Student: How can a small protein grip a site made largely of beta strands, where backbone groups need hydrogen-bond partners and greasy side chains lie among charged ones? That is the problem posed by this target, a gamma-butyrobetaine hydroxylase-like N-terminal domain-containing protein.

The target sequence is: MAGLDKDTPIPTEIKVQQKSKLMDVSFDNGRHFSFSFEFLRVCSPSAEVRGHGPGQETLQVGKRDVDITRVEPVGAYAVKPVFSDGHDSGIYSWDYLYLLGENQQALWSDYLARLDAAGASRDPALTPPPSAKGGCGTGGRGHSH

The starting minibinder, 76 residues long, is: LNYIMTIKFFPPGEEPTPEDFKGNYYTFYVERKGGGILINMQLADDATPEEEEEVRKMMREMYEKMLKEVEEEEQQ

Tutor: We can examine it through mutants, each built on and compared with the best design so far, which we call the reference. All the structures and binding effects here are predictions, with no measurement behind them.

Student: What happens with I7L in the binder's first strand, together with R32Q in a loop?

Tutor: The mutant ranks about level, so the reference stays. Leucine keeps the backbone hydrogen bond to target I14, while its side chain rests on target P73 instead of V71. Glutamine only grazes target G75, which arginine lies against.

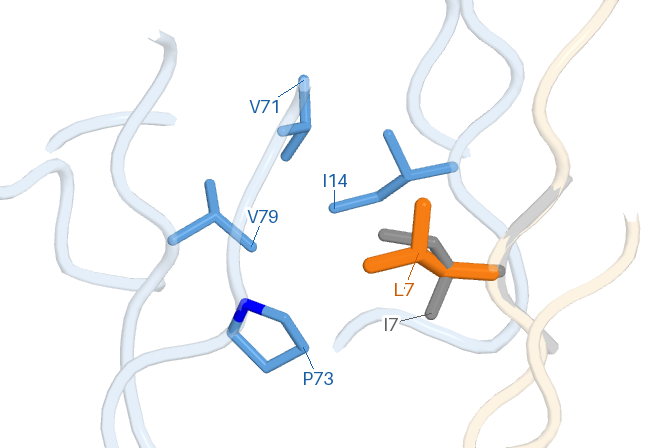
Binder replacement I7L, with the old side chain gray, the new one orange, and target I14, V71, P73 and V79 blue. Here and below, any dashes link polar atoms that lie close in one sampled model; the text goes by what most predictions agree on, which may be fewer bonds.

Student: And the loop replacements Y3F and R32E?

Tutor: Computed binding hardly moves. Lacking tyrosine's hydroxyl, phenylalanine loses the side-chain hydrogen bonds to target Q18 and the T69 backbone, but still touches both and keeps its backbone pairing with Q18. The hydroxyl therefore looks dispensable. Binder E32 just brushes target A76.

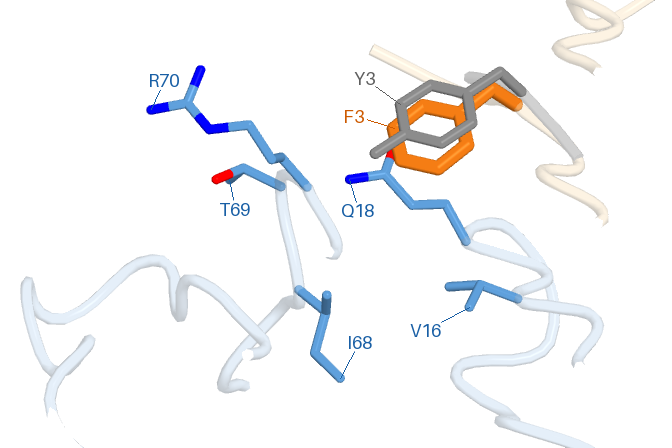
Binder Y3F beside target V16, Q18 and T69.

Student: What about G34N and D45E, also in loops?

Tutor: The calculation has no real preference. Neither original residue holds onto the target; afterward, binder N34 skims target A76 and binder E45 still has no lasting partner there.

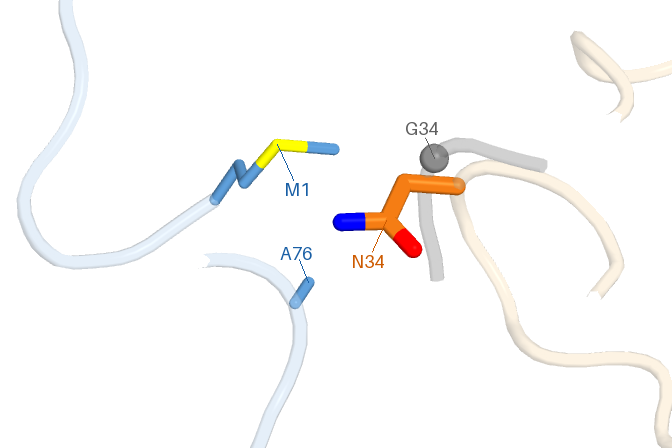
Binder G34N with target M1 and A76.

Student: How does L1A at the binder's tip fare with F9D in the first strand?

Tutor: It ranks far lower, and the mutant cannot be placed reliably on the target. In the reference, binder L1 hardly reaches target Q18, whereas binder F9 nestles among target P11, T12, I14 and W94. Putting a charge in that largely nonpolar patch is the likely cost, though the replacements are not separated.

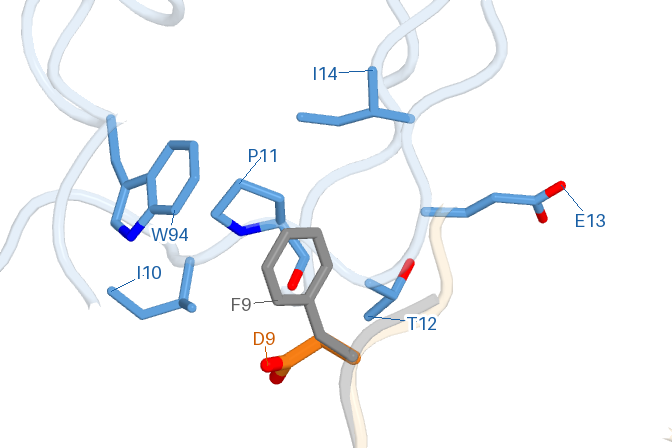
Binder F9D laid onto the reference pose, near target P11, T12, I14 and W94.

Student: Suppose we combine T6D in that strand with M58E in the helix?

Tutor: The prediction is essentially unchanged. Aspartate lies against target E13 as threonine does, now bringing like charges together, and glutamate keeps little of methionine's contact with target R70. These contacts don't explain why no penalty appears.

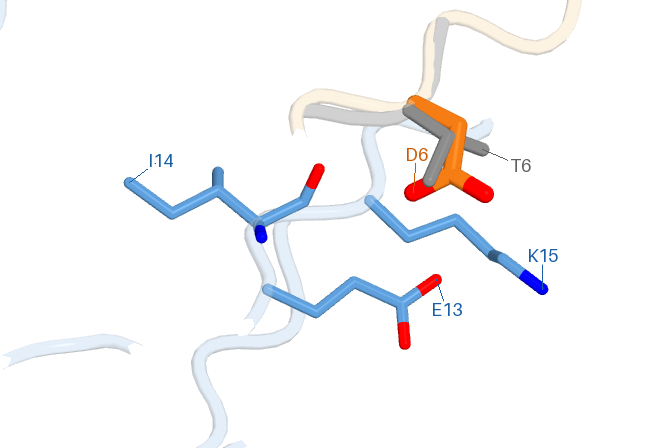
Binder T6D alongside target E13, I14 and K15.

Student: What do the strand neighbors K8L and F9H do?

Tutor: Computed binding goes down sharply, and no dependable bound arrangement emerges. In the reference, binder K8 leans on target E13 and the F9 ring meets target I14 and W94. Histidine is aromatic too, but smaller and more polar, so it may suit that patch poorly. Losing the lysine could also matter.

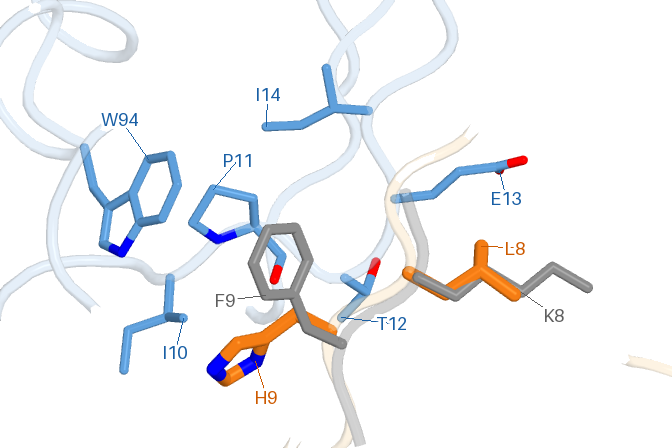
Binder F9H and K8L with target P11, E13, I14 and W94.

Student: And L1S with Y3L, in the opening loop?

Tutor: This mutant comes out ahead in the prediction and becomes the reference. Serine hydrogen-bonds to target Q18, which binder L1 only grazes. Binder L3 gives up tyrosine's side-chain hydrogen bonds but stays against Q18, with their backbones paired, and binder M5 gains contact with target R70. A polar tip may suit Q18, but either replacement could be responsible.

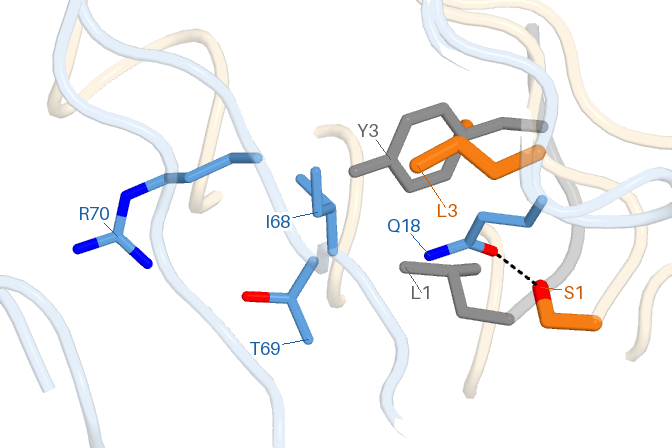
Binder Y3L and L1S near target Q18, T69 and R70.

Student: What comes of I4V and I39L, in the first and third strands?

Tutor: They leave the ranking much as it is, and neither is kept. The smaller valine still lies across target K15 and Q17. Binder position 39 trades its contact with target P73 for a faint one with V71.

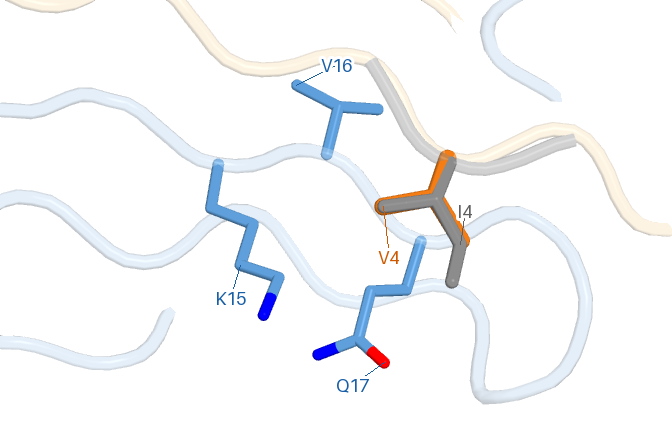
Binder I4V beside target K15, V16 and Q17.

Student: How about I4Q with F9L?

Tutor: The pair is disfavored by the calculation. Glutamine preserves the contacts with target K15 and Q17. Leucine still reaches target P11 and W94 but loses the ring's packing against T12 and I14, suggesting that a greasy side chain also needs enough breadth here.

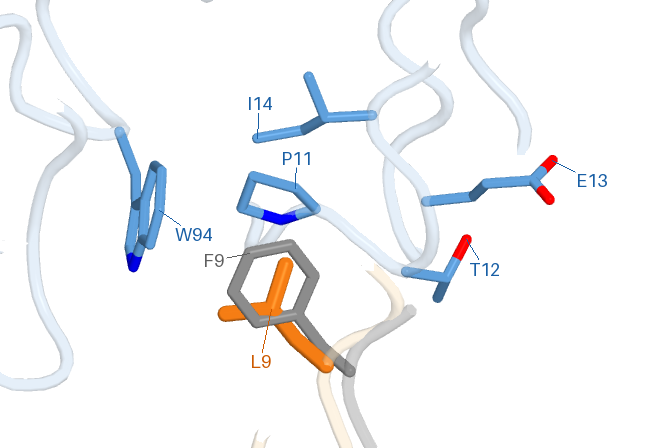
Binder F9L among target P11, T12, I14 and W94.

Student: And F9V with R32E?

Tutor: That mutant falls far behind in the prediction. Valine retains the backbone bond to target T12 but none of the ring's packing. Binder E32 only skims target G75 and A76, and binder S1 loses its bond to target Q18. Since R32E is tolerated alongside Y3F, the missing ring is the likelier cause.

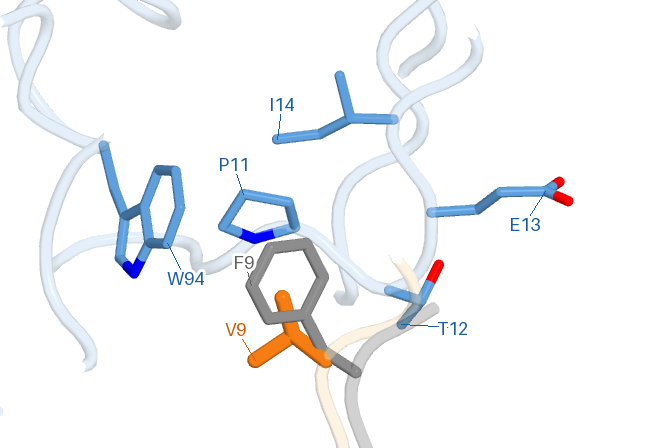
Binder F9V with target P11, T12, I14 and W94.

Student: What if L3P accompanies F9D?

Tutor: It ranks far lower, with no trustworthy placement on the target. Proline lacks the backbone NH and could disrupt binder L3's pairing with target Q18, while aspartate removes the ring beside target W94. Either could contribute.

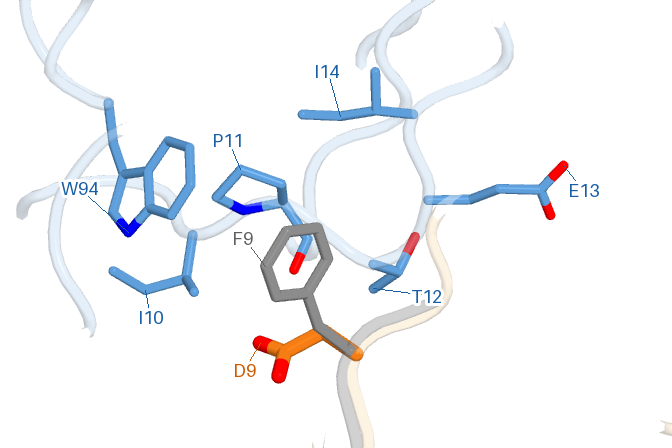
Binder F9D superimposed on the reference pose, beside target P11, I14 and W94.

Student: What about M5Q in the first strand and N24V in a loop?

Tutor: Computed binding goes up, making this the new reference. Like methionine, glutamine pairs its backbone with target V16 and touches V71, but its amide adds a hydrogen bond to the V71 backbone. Target R70 now meets binder M62 instead of position 5. Binder position 24 has no lasting target contact before or after. The added bond is a plausible reason, although an indirect effect of N24V remains possible.

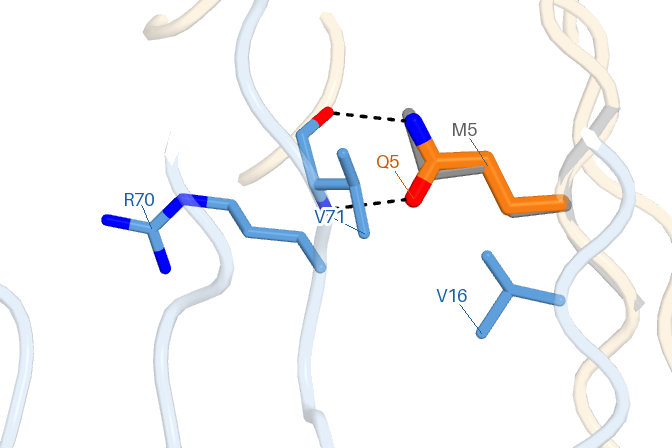
Binder M5Q next to target V16, R70 and V71.

Student: How does Q5Y do with R32L?

Tutor: The calculation strongly disfavors it. Yet tyrosine keeps the hydrogen bonds to target V16 and V71 and adds packing against V16 and R70, while leucine touches target G75 as arginine does. The contacts don't explain the drop. The bulky ring may fit awkwardly, and a bond to V71 is evidently no guarantee.

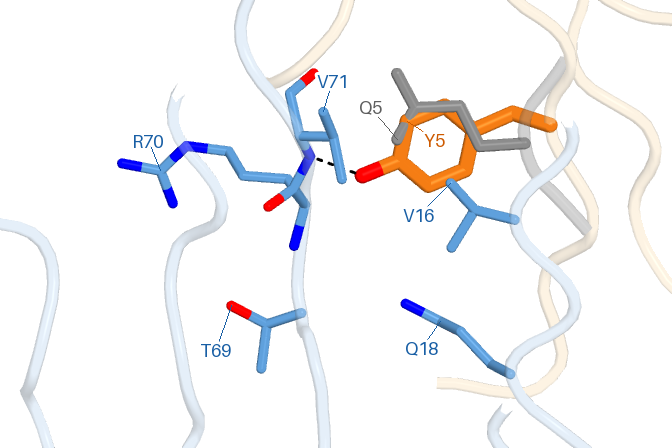
Binder Q5Y amid target V16, R70 and V71.

Student: And R32F with the third-strand replacement I37V?

Tutor: It is roughly a tie in the prediction, so the reference stands. Phenylalanine takes over arginine's contact with target G75, and valine, like isoleucine, sits against target P73. Binder position 32 seems not to need its charge.

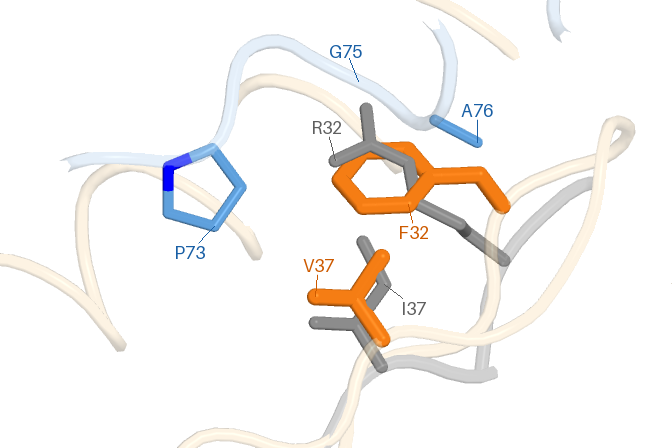
Binder I37V and R32F by target P73, G75 and A76.

Student: What if I37V comes with E69M in the helix?

Tutor: Computed binding again holds steady. Valine's contact with target P73 is faint here. Methionine just reaches target P73 and G75, where glutamate has no stable contact, probably burying too little surface to matter.

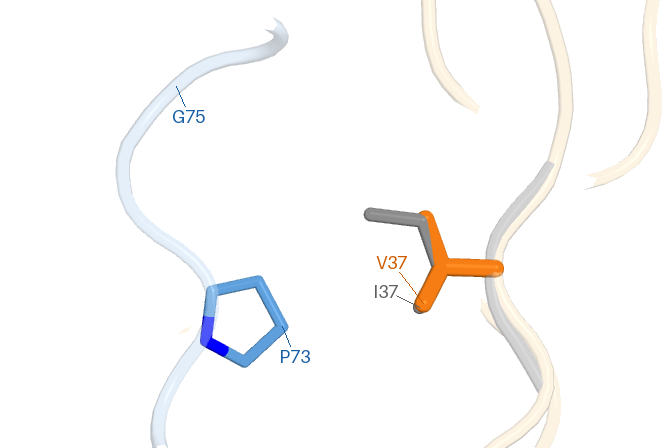
Binder I37V with target P73 and G75.

Student: And I37V with A44P in a loop?

Tutor: This also ranks about the same and is not carried forward. Valine again loosens the contact with target P73, and neither alanine nor proline engages the target. Binder S1 gains a backbone bond to target K19, without evident benefit.

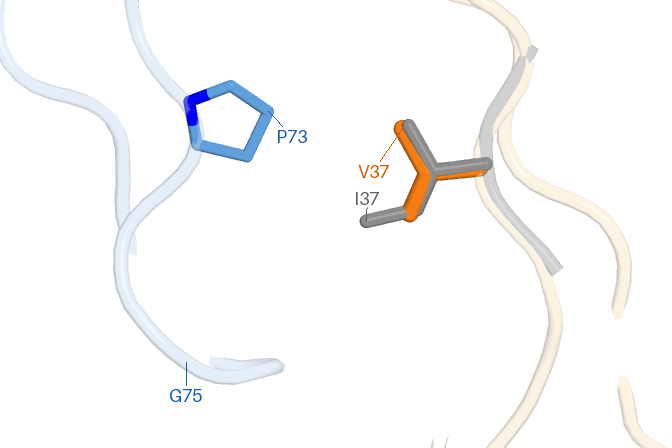
Binder I37V near target P73 and G75.

Student: What happens with I4V and F9S?

Tutor: Computed binding goes down steeply. Valine maintains the contacts with target K15 and Q17. Serine keeps the backbone pairing with target T12 and even adds a hydrogen bond to the P11 backbone, but the ring's packing vanishes. With I4V tolerated earlier, the inference is that this polar bond cannot replace the buried nonpolar surface.

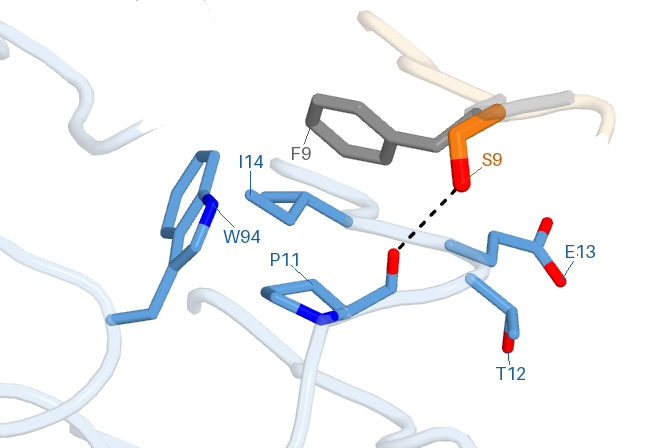
Binder F9S among target P11, T12, I14 and W94.

Student: How about Q5V with F9G?

Tutor: The mutant comes out far behind in the prediction, and its bound position is uncertain. Valine has no amide to offer the target V71 backbone, and glycine has no side chain to cover target I14 and W94. Glycine may also loosen the strand, but the effects cannot be told apart.

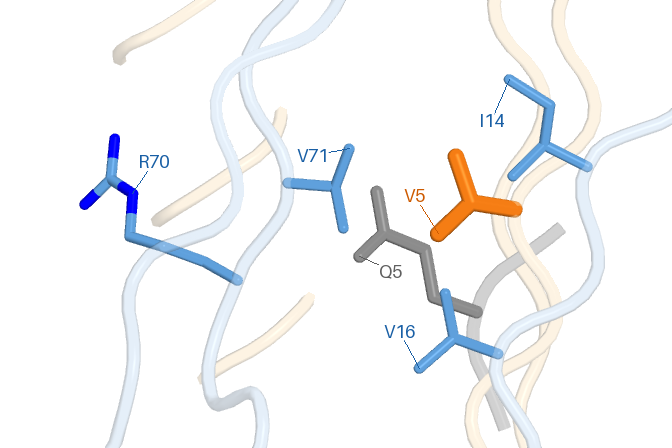
Binder Q5V with target I14, V16, R70 and V71.

Student: And L3S with M62S in the helix?

Tutor: It ranks lower. Binder S3 keeps the backbone pairing with target Q18 but loses leucine's side-chain contact, and binder S62 loses methionine's hold on target R70. Long polar residues offer carbon chains to lean on, and serine is probably too short to use them at one or both positions.

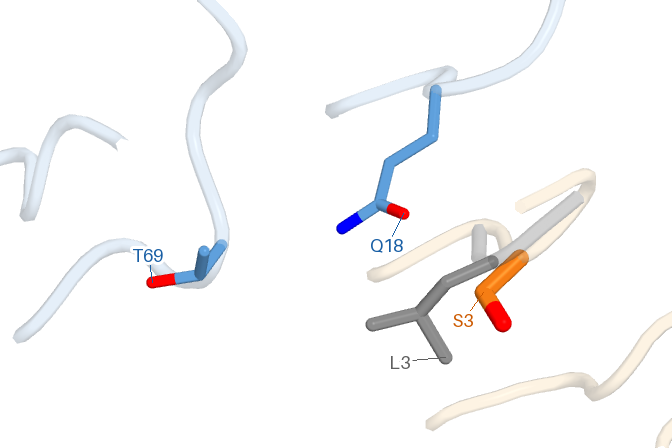
Binder L3S beside target Q18 and T69.

Student: Which design is best overall?

Tutor: The one carrying L1S, Y3L, M5Q and N24V. It ranks far higher than the start, and its interface is predicted with confidence.

Its sequence is: SNLIQTIKFFPPGEEPTPEDFKGVYYTFYVERKGGGILINMQLADDATPEEEEEVRKMMREMYEKMLKEVEEEEQQ

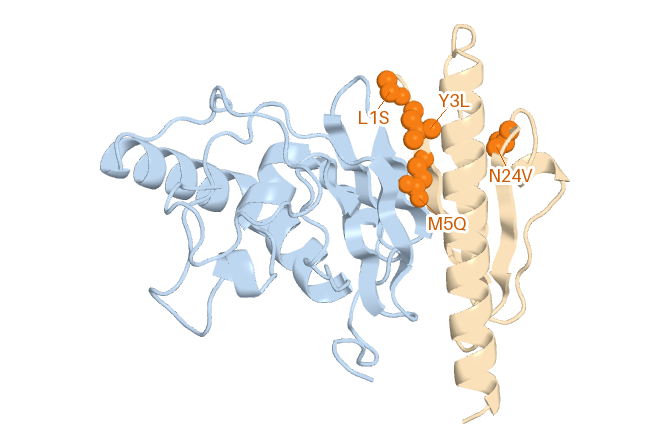
The whole final complex, with the target pale blue, the binder pale orange, and side chains that differ from the start as orange spheres.

Student: So what does this target want from a binder?

Tutor: The predictions favor an extended segment whose backbone pairs binder positions 3, 5, 7 and 9 with target Q18, V16, I14 and T12. The clearest preference is for phenylalanine at binder position 9, covering target P11, I14 and W94. Serine at 1 with leucine at 3 is favored beside target Q18, as is glutamine at 5 reaching the target V71 backbone, though that arrives together with N24V.

Around this core, binder I37, I39 and M66 meet target P73, binder M58 and M62 lie against target R70, and binder K65 forms a salt bridge with target E72. The calculation tolerates similar aliphatic residues at binder positions 4, 7, 37 and 39, and varied chemistry at 32. Allowing for the paired replacements, it argues against smaller, polar or charged residues at 9, tyrosine or valine at 5, proline at 3, and trimming both 3 and 62 to serine.